Shaping an antibody Fv against a bacterial HMG-CoA reductase sequence

The chemical problem at this site is that greasy and charged surfaces lie side by side. Leucines, isoleucines, valines and prolines, mostly in loops, sit next to lysines from a helix, a loop and a strand. A binder has to cover the nonpolar surface while leaving those charges with either water or a partner. The target is hydroxymethylglutaryl-CoA reductase from a Chloroflexota bacterium, possibly just one domain of it. Every structure and binding outcome here is a prediction, with no measurement behind it.

Target sequence: MLLIPPALLSKLYVKGSLNCSPENSEFKLKNVLAPSTIIGFEKVEVDGAPYPLDKVLLSKKNSVRLAASVTPQAPFLLNINEEVKVTLEGLKLSPGFHRIALHLESKEVGEVEIPVEDTVWES

Starting Fv: VH: EVKLHQSGAELVNPGASVKISCKAPGYSFTSSWMEWVKQRPGHGLEWIGEIYPRSGRTNYNEKFKDKATFTADTSSNTAYMQLSSLTSDDSAVYYCAKDPFLYWGQGTTVTVSS VL: DIELTQSPSSMYASLGERVTITCKASQDIINFLNWFQQKPGKSPKTLIYHSDFLFDGVPSRFSGSGSGQDYSLIISSLEFEDMGIYYCLQIFTEPFTFGGGTKLELK

A model of the two together, with the target as the first chain:
Amino acid sequence: MLLIPPALLSKLYVKGSLNCSPENSEFKLKNVLAPSTIIGFEKVEVDGAPYPLDKVLLSKKNSVRLAASVTPQAPFLLNINEEVKVTLEGLKLSPGFHRIALHLESKEVGEVEIPVEDTVWES
Amino acid sequence: EVKLHQSGAELVNPGASVKISCKAPGYSFTSSWMEWVKQRPGHGLEWIGEIYPRSGRTNYNEKFKDKATFTADTSSNTAYMQLSSLTSDDSAVYYCAKDPFLYWGQGTTVTVSS
Amino acid sequence: DIELTQSPSSMYASLGERVTITCKASQDIINFLNWFQQKPGKSPKTLIYHSDFLFDGVPSRFSGSGSGQDYSLIISSLEFEDMGIYYCLQIFTEPFTFGGGTKLELK
Repeated sequence: MLLIPPALLSKLYVKGSLNCSPENSEFKLKNVLAPSTIIGFEKVEVDGAPYPLDKVLLSKKNSVRLAASVTPQAPFLLNINEEVKVTLEGLKLSPGFHRIALHLESKEVGEVEIPVEDTVWES
Repeated sequence: EVKLHQSGAELVNPGASVKISCKAPGYSFTSSWMEWVKQRPGHGLEWIGEIYPRSGRTNYNEKFKDKATFTADTSSNTAYMQLSSLTSDDSAVYYCAKDPFLYWGQGTTVTVSS
Repeated sequence: DIELTQSPSSMYASLGERVTITCKASQDIINFLNWFQQKPGKSPKTLIYHSDFLFDGVPSRFSGSGSGQDYSLIISSLEFEDMGIYYCLQIFTEPFTFGGGTKLELK
């Protein structure tokens, strides 16, 4: 975990994309670092508390996957410059600053923690 | 394919300022960082810094923090770098790049007259 | 700051020859190293990213290898259009830094 600087991983987050609707919270990642074959999620944290992986959706142009369904046998490919929308179903975030962390494993680069830090504005 | 188009060559006086532009396709402009690079013979390539166009957030190489200022205009999908207090050491070719250094602009030559 | 040392600084090679250019980082950069080519008066063109991934549209005679501090760019069979200067770049930590370049000339 100490091998990849957090500042580098924070560049994956599409700044300003954290958005709350009445039902869900969502944000976008863009792979600007390295090709990644995601082979599993260890956990997702919201403001330091674990969030259920079976409520985390990964959306690309043509497909939607649960984070809980990502395994070495059924990986989630994210090529360079691809965007993925991450939806946390049932999560309602109050206005203010929030920190979300994705703990996942990439076949190519190993275990990574992707920080997502942003402010939710009143709607 | 991301095509970056930079403004044309500049011939400027010592002590003046110059502003270089870099235009990107709208679909890629706001979702990633724009990098700026200086190239001089004998000094190689140097990273000047970066801007995130959606938020205007910047990171500068310490060497250039008093020389360069980045801005972005999301309505025109154009990033800008202003160089201030020009000296002969600022004569160089300047590049913009995106995603991360995968796509490069054509370069802008700045010549500071003596 | 991470220093990238390229070797050689310049070289001559014949058409069809295998060419190897090296880049040594002053610390482990975990494959966050890119290679690009620059021809005289032209903008850089990306060849390799993340140590060994071929960028779209780049001929398959180009490849990259390495890990840790030691990285290589390989041209399996040199072609006339491969003349130019080759640079490595680390994007592991800020400030991002470049190698000094390797000038490749045909015999």

HC and LC mark the antibody's heavy and light chains, and numbering is sequential along each chain. In the starting model, the HC mostly faces the target's lysines and the LC its nonpolar loops. Each mutant is built on the baseline, the best design so far, and compared with it.

In predicted binding, LC F32I/F92Y is a step backward from the baseline. LC F32 in CDR-L1 rests against target I4, and LC F92 in CDR-L3 against target P5. The mutant has no reliable docked model, so its new contacts are unknown. Isoleucine gives up a broad aromatic face and tyrosine adds a hydroxyl near nonpolar surface. Either could be costly, and the pair cannot tell us which.

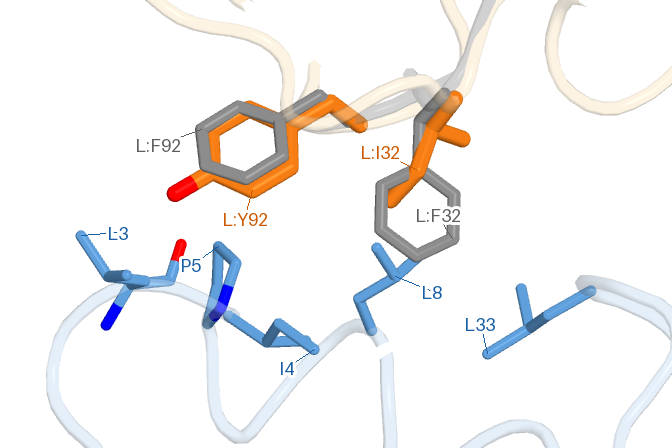
LC F32I/F92Y laid onto the baseline pose near target I4, P5 and L8, with old side chains in gray, new ones in orange and target residues in blue. Here and below, any dashes link polar atoms that lie close in one sampled model; the discussion ignores those that don't recur across predictions.

The HC Y52Q mutant is predicted to be a better binder than the baseline. The CDR-H2 tyrosine lies against target K15 and hydrogen bonds to its backbone. Glutamine keeps the packing but loses the bond. Meanwhile HC R54 and S55 settle against K15, and HC R57 no longer holds its positive charge close to that lysine. The slimmer side chain may let the loop fit better with less repulsion. We carry Q52 forward.

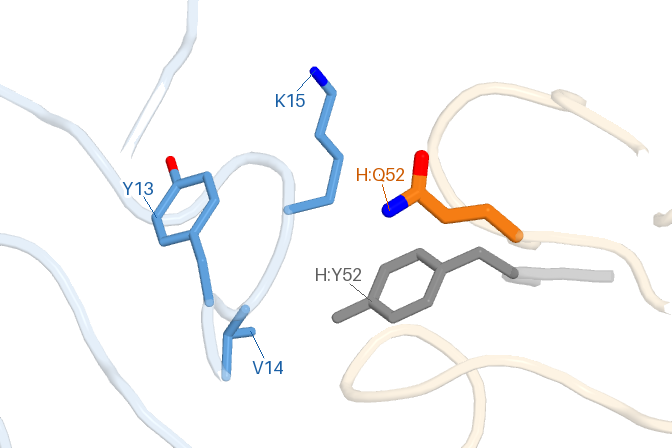
HC Y52Q beside target V14 and K15.

With LC Y49R, the Fv is expected to bind far more weakly than the baseline. This framework tyrosine packs against target P35 and I80, and the arginine mutant cannot be placed with confidence. I infer that, in these surroundings, arginine finds nothing to make up for the lost ring contacts.

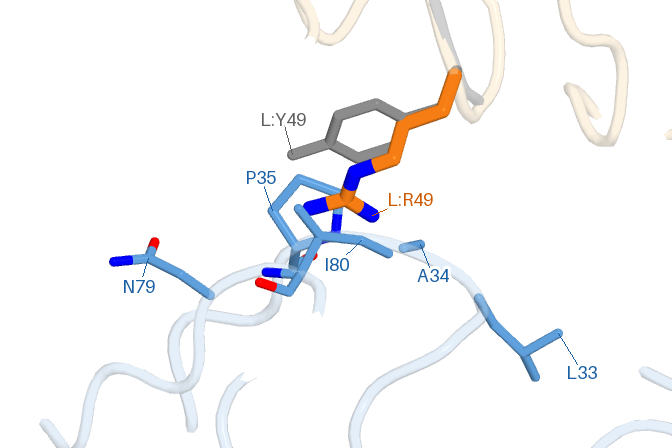
LC Y49R laid onto the baseline pose near target P35 and I80.

HC S32A is a large step backward in computed binding. The CDR-H1 serine only grazes target K30 and V32, yet removing its hydroxyl leaves no dependable pose. The interface contacts do not explain a loss this large.

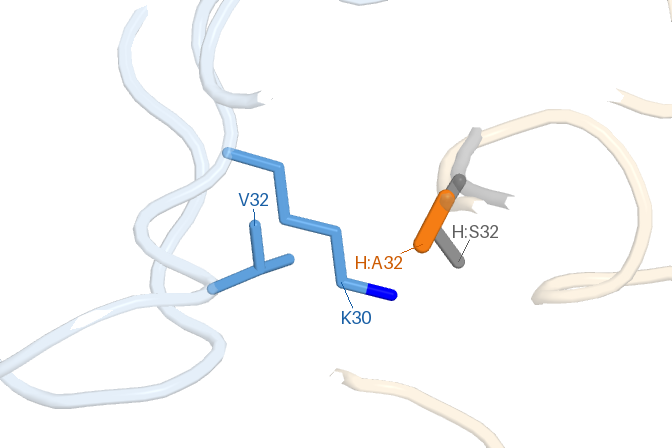
HC S32A near target K30 and V32.

The HC E50S/L102I mutant is modelled as a much worse binder than the baseline. HC E50 in CDR-H2 forms a salt bridge with target K11, and HC L102 in CDR-H3 packs against target I80. No trustworthy complex emerges for the mutant. Serine is too short and uncharged to replace the bridge, while isoleucine moves a branch next to the backbone. The lost charge is a tempting explanation, but neither swap is tested alone.

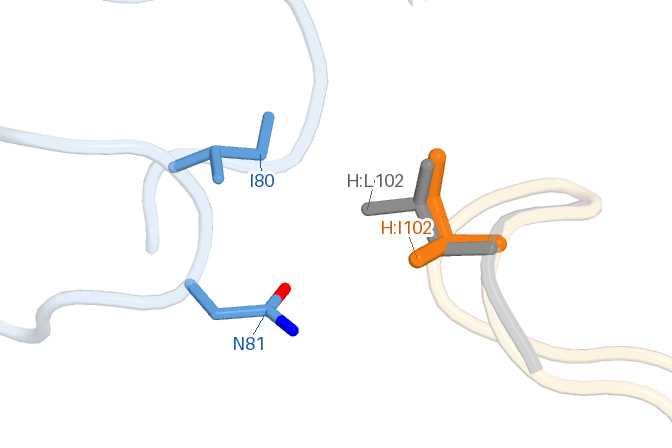
HC L102I, from the E50S/L102I mutant, laid onto the baseline pose near target I80 and N81.

With HC S31D, the Fv is predicted to bind more strongly than the baseline. The CDR-H1 serine touches target V14 and hydrogen bonds to target K30. Aspartate keeps the V14 contact and forms a salt bridge with target K28, though it also comes close to the like charge of target E83. HC W33 gains a hydrogen bond to the target K11 backbone, while HC D99 loses its bridge to K30 and HC Q52 and R54 slip off target K15. On balance, an acid seems to suit this lysine-rich strand. D31 joins the baseline.

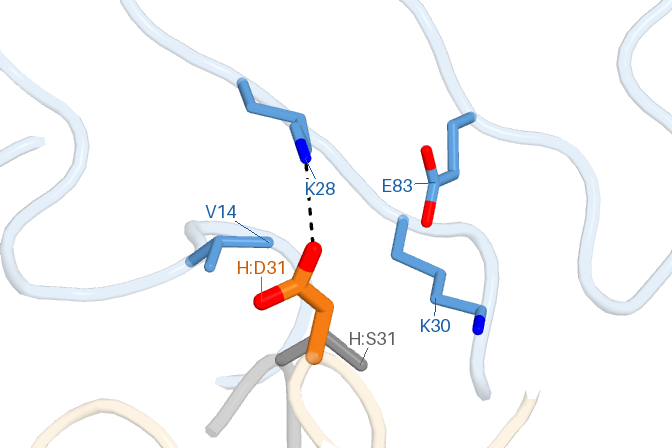
HC S31D among target V14, K28, K30 and E83.

For predicted binding, LC Y49E falls far behind the baseline. The tyrosine's packing on target P35 and I80 gives way to an uncertain pose. A carboxylate is expensive to strip of water, and these nonpolar neighbours probably offer it nothing in return.

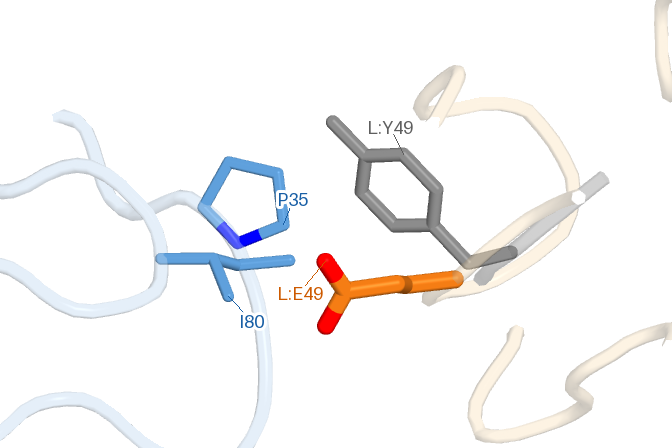
LC Y49E near target P35 and I80.

The HC W33P mutant is computed to be a far poorer binder than the baseline. This CDR-H1 tryptophan packs against target K11 and V32 and hydrogen bonds to the K11 backbone. With proline, the docking is unresolved. Proline has neither the large ring nor a hydrogen bond donor, and it constrains the backbone, so both lost contacts and a distorted loop are plausible causes.

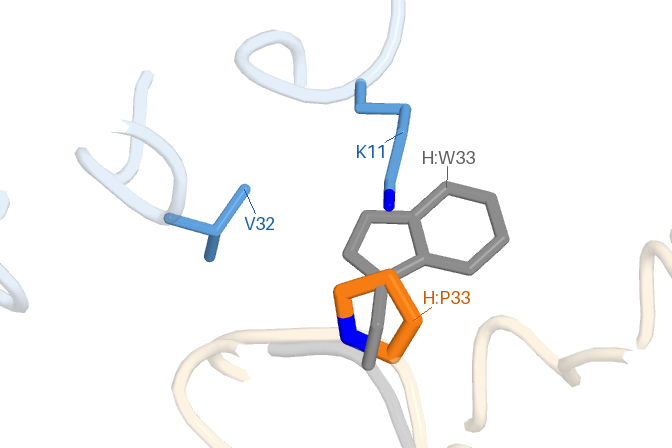
HC W33P laid onto the baseline pose near target K11 and V32.

With LC I30E, the Fv is expected to bind much more weakly than the baseline. The CDR-L1 isoleucine leans on target L2, and the glutamate mutant has no convincing placement. The likely trouble is a charge put where two aliphatic side chains meet.

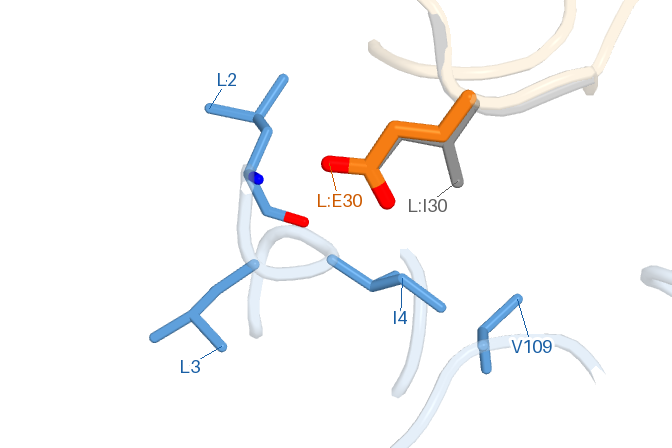
LC I30E laid onto the baseline pose near target L2, L3, I4 and V109.

In modelled binding, HC P100L/LC Y49R is a large improvement over the baseline. HC P100 in CDR-H3 touches target V32 and I80. Leucine keeps V32, leaves I80 and reaches target K11 and L33. At LC 49, the ring's packing on target P35 and I80 is replaced by a hydrogen bond from arginine to the V32 backbone. HC D31 also switches its salt bridge from target K28 to K30, and HC Q52 returns to target K15.

The same arginine was a heavy predicted loss earlier, so context matters. Perhaps leucine reshapes CDR-H3 enough to let it reach the target backbone, although HC D31 has also arrived since then. Both swaps are carried forward.

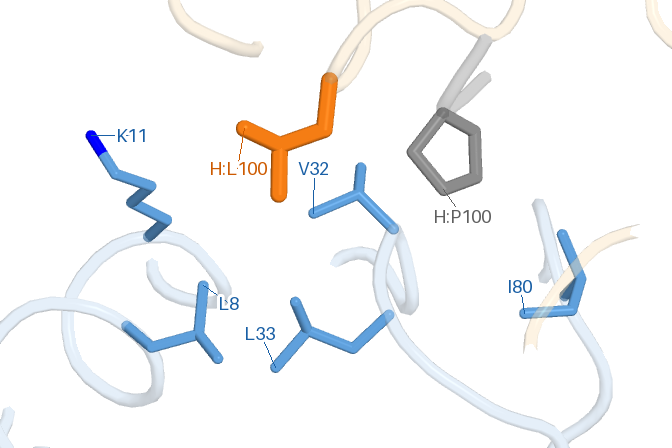
HC P100L, from the mutant that also carries LC Y49R, near target K11, V32, L33 and I80.

The HC D99N mutant is predicted to be about as good a binder as the baseline. This CDR-H3 aspartate, now bridging to target K30 again, also packs on target V32. Asparagine keeps the packing and trades the bridge for a hydrogen bond to target N81, and HC K98 no longer crowds the like charge of K30. These changes may roughly cancel. We keep D99.

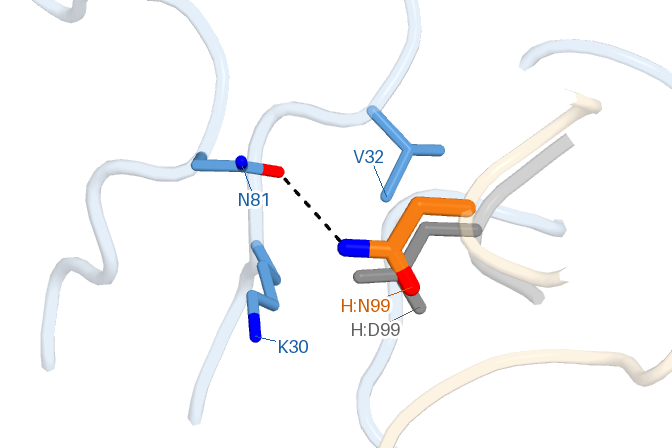
HC D99N near target K30, V32 and N81.

With the reversion LC R49Y, the Fv is computed to bind far more weakly than the baseline. Tyrosine recovers its packing on target P35 and I80 but loses the hydrogen bond to the target V32 backbone. HC L102 shifts from target N81 to I80, and LC F53 loses touch with I80. This isolates the arginine, showing that HC L100 does not deliver the predicted gain without it. In this setting, a long donor reaching the backbone appears to be worth more than the ring, so R49 stays.

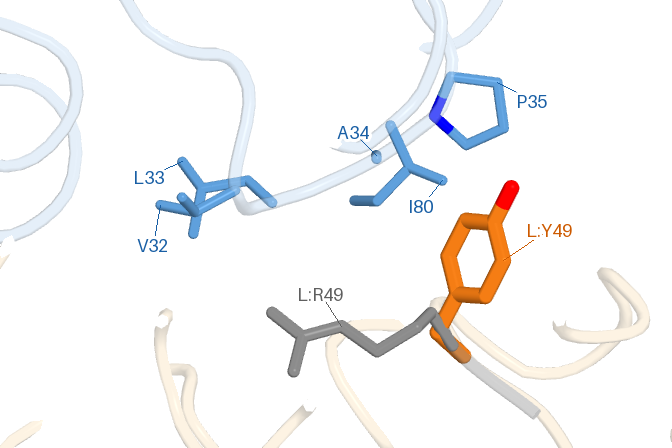
LC R49Y near target V32, P35 and I80.

HC D31I is a step down from the baseline in predicted binding. Aspartate packs on target K30 and forms a salt bridge with it, at the price of sitting near target E83. Isoleucine touches target V14 and K30 and removes that repulsion, but it cannot pair with the lysine. Since aspartate also outdoes serine, the charge pairing probably outweighs the unfavourable neighbour.

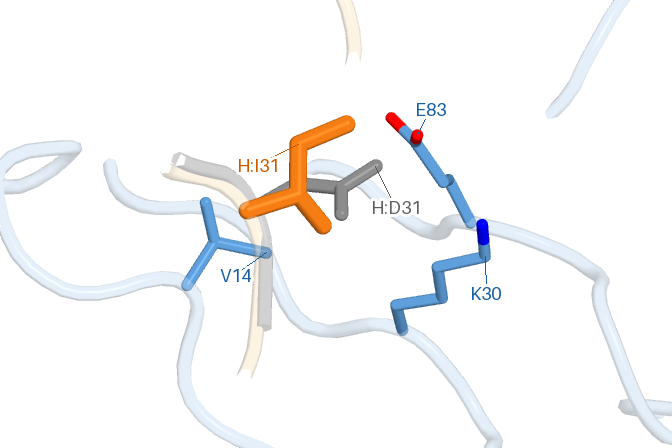
HC D31I near target V14, K30 and E83.

The LC D28Y mutant is expected to bind about as well as the baseline. The CDR-L1 aspartate rests against target L2, whereas tyrosine hardly reaches it. The bigger ring adds no useful packing, which suggests a tolerant position at the rim. D28 remains.

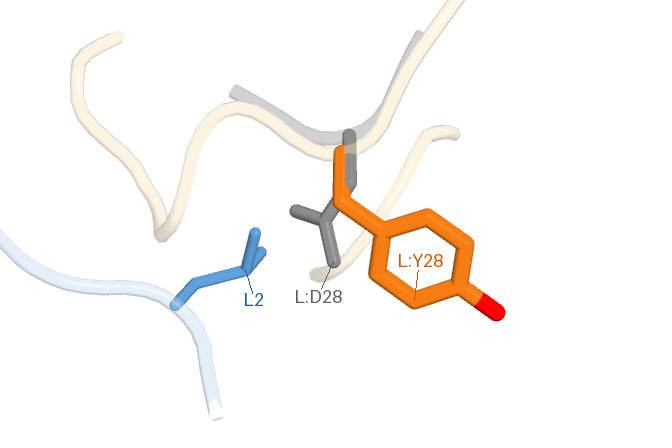
LC D28Y beside target L2.

The best design overall carries HC S31D/Y52Q/P100L and LC Y49R. It is predicted to bind far better than the starting Fv, and its interface is modelled with confidence.

Final Fv: VH: EVKLHQSGAELVNPGASVKISCKAPGYSFTDSWMEWVKQRPGHGLEWIGEIQPRSGRTNYNEKFKDKATFTADTSSNTAYMQLSSLTSDDSAVYYCAKDLFLYWGQGTTVTVSS VL: DIELTQSPSSMYASLGERVTITCKASQDIINFLNWFQQKPGKSPKTLIRHSDFLFDGVPSRFSGSGSGQDYSLIISSLEFEDMGIYYCLQIFTEPFTFGGGTKLELK

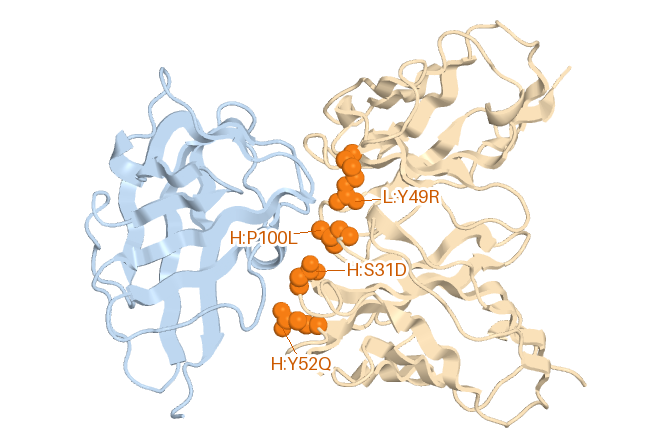
The whole final complex, with the target in pale blue, the binder in pale orange and the side chains that differ from the start as orange spheres.

For this target, the predictions favor acids facing the lysines, with aspartate at HC 31 for target K30 and the tryptophan at HC 33 lying along target K11. HC E50 and LC E94 both pair with K11, though neither is tested alone. Near target K15, glutamine at HC 52 is preferred to tyrosine. At the centre, they favor HC L100 together with LC R49, a nonpolar side chain over target V32 and L33 and a long donor to the V32 backbone. Over the target's N-terminal residues, they favor keeping the hydrophobic LC I30 and the F32/F92 pair.

HC 99 tolerates an amide and LC 28 a ring, with no predicted gain. The swaps to avoid are acids at LC 30 or 49, proline at HC 33, alanine at HC 32, isoleucine at HC 31 and the HC E50S/L102I combination. The modelled benefit of LC R49 depends on its surroundings, so it is best kept with HC L100 and D31.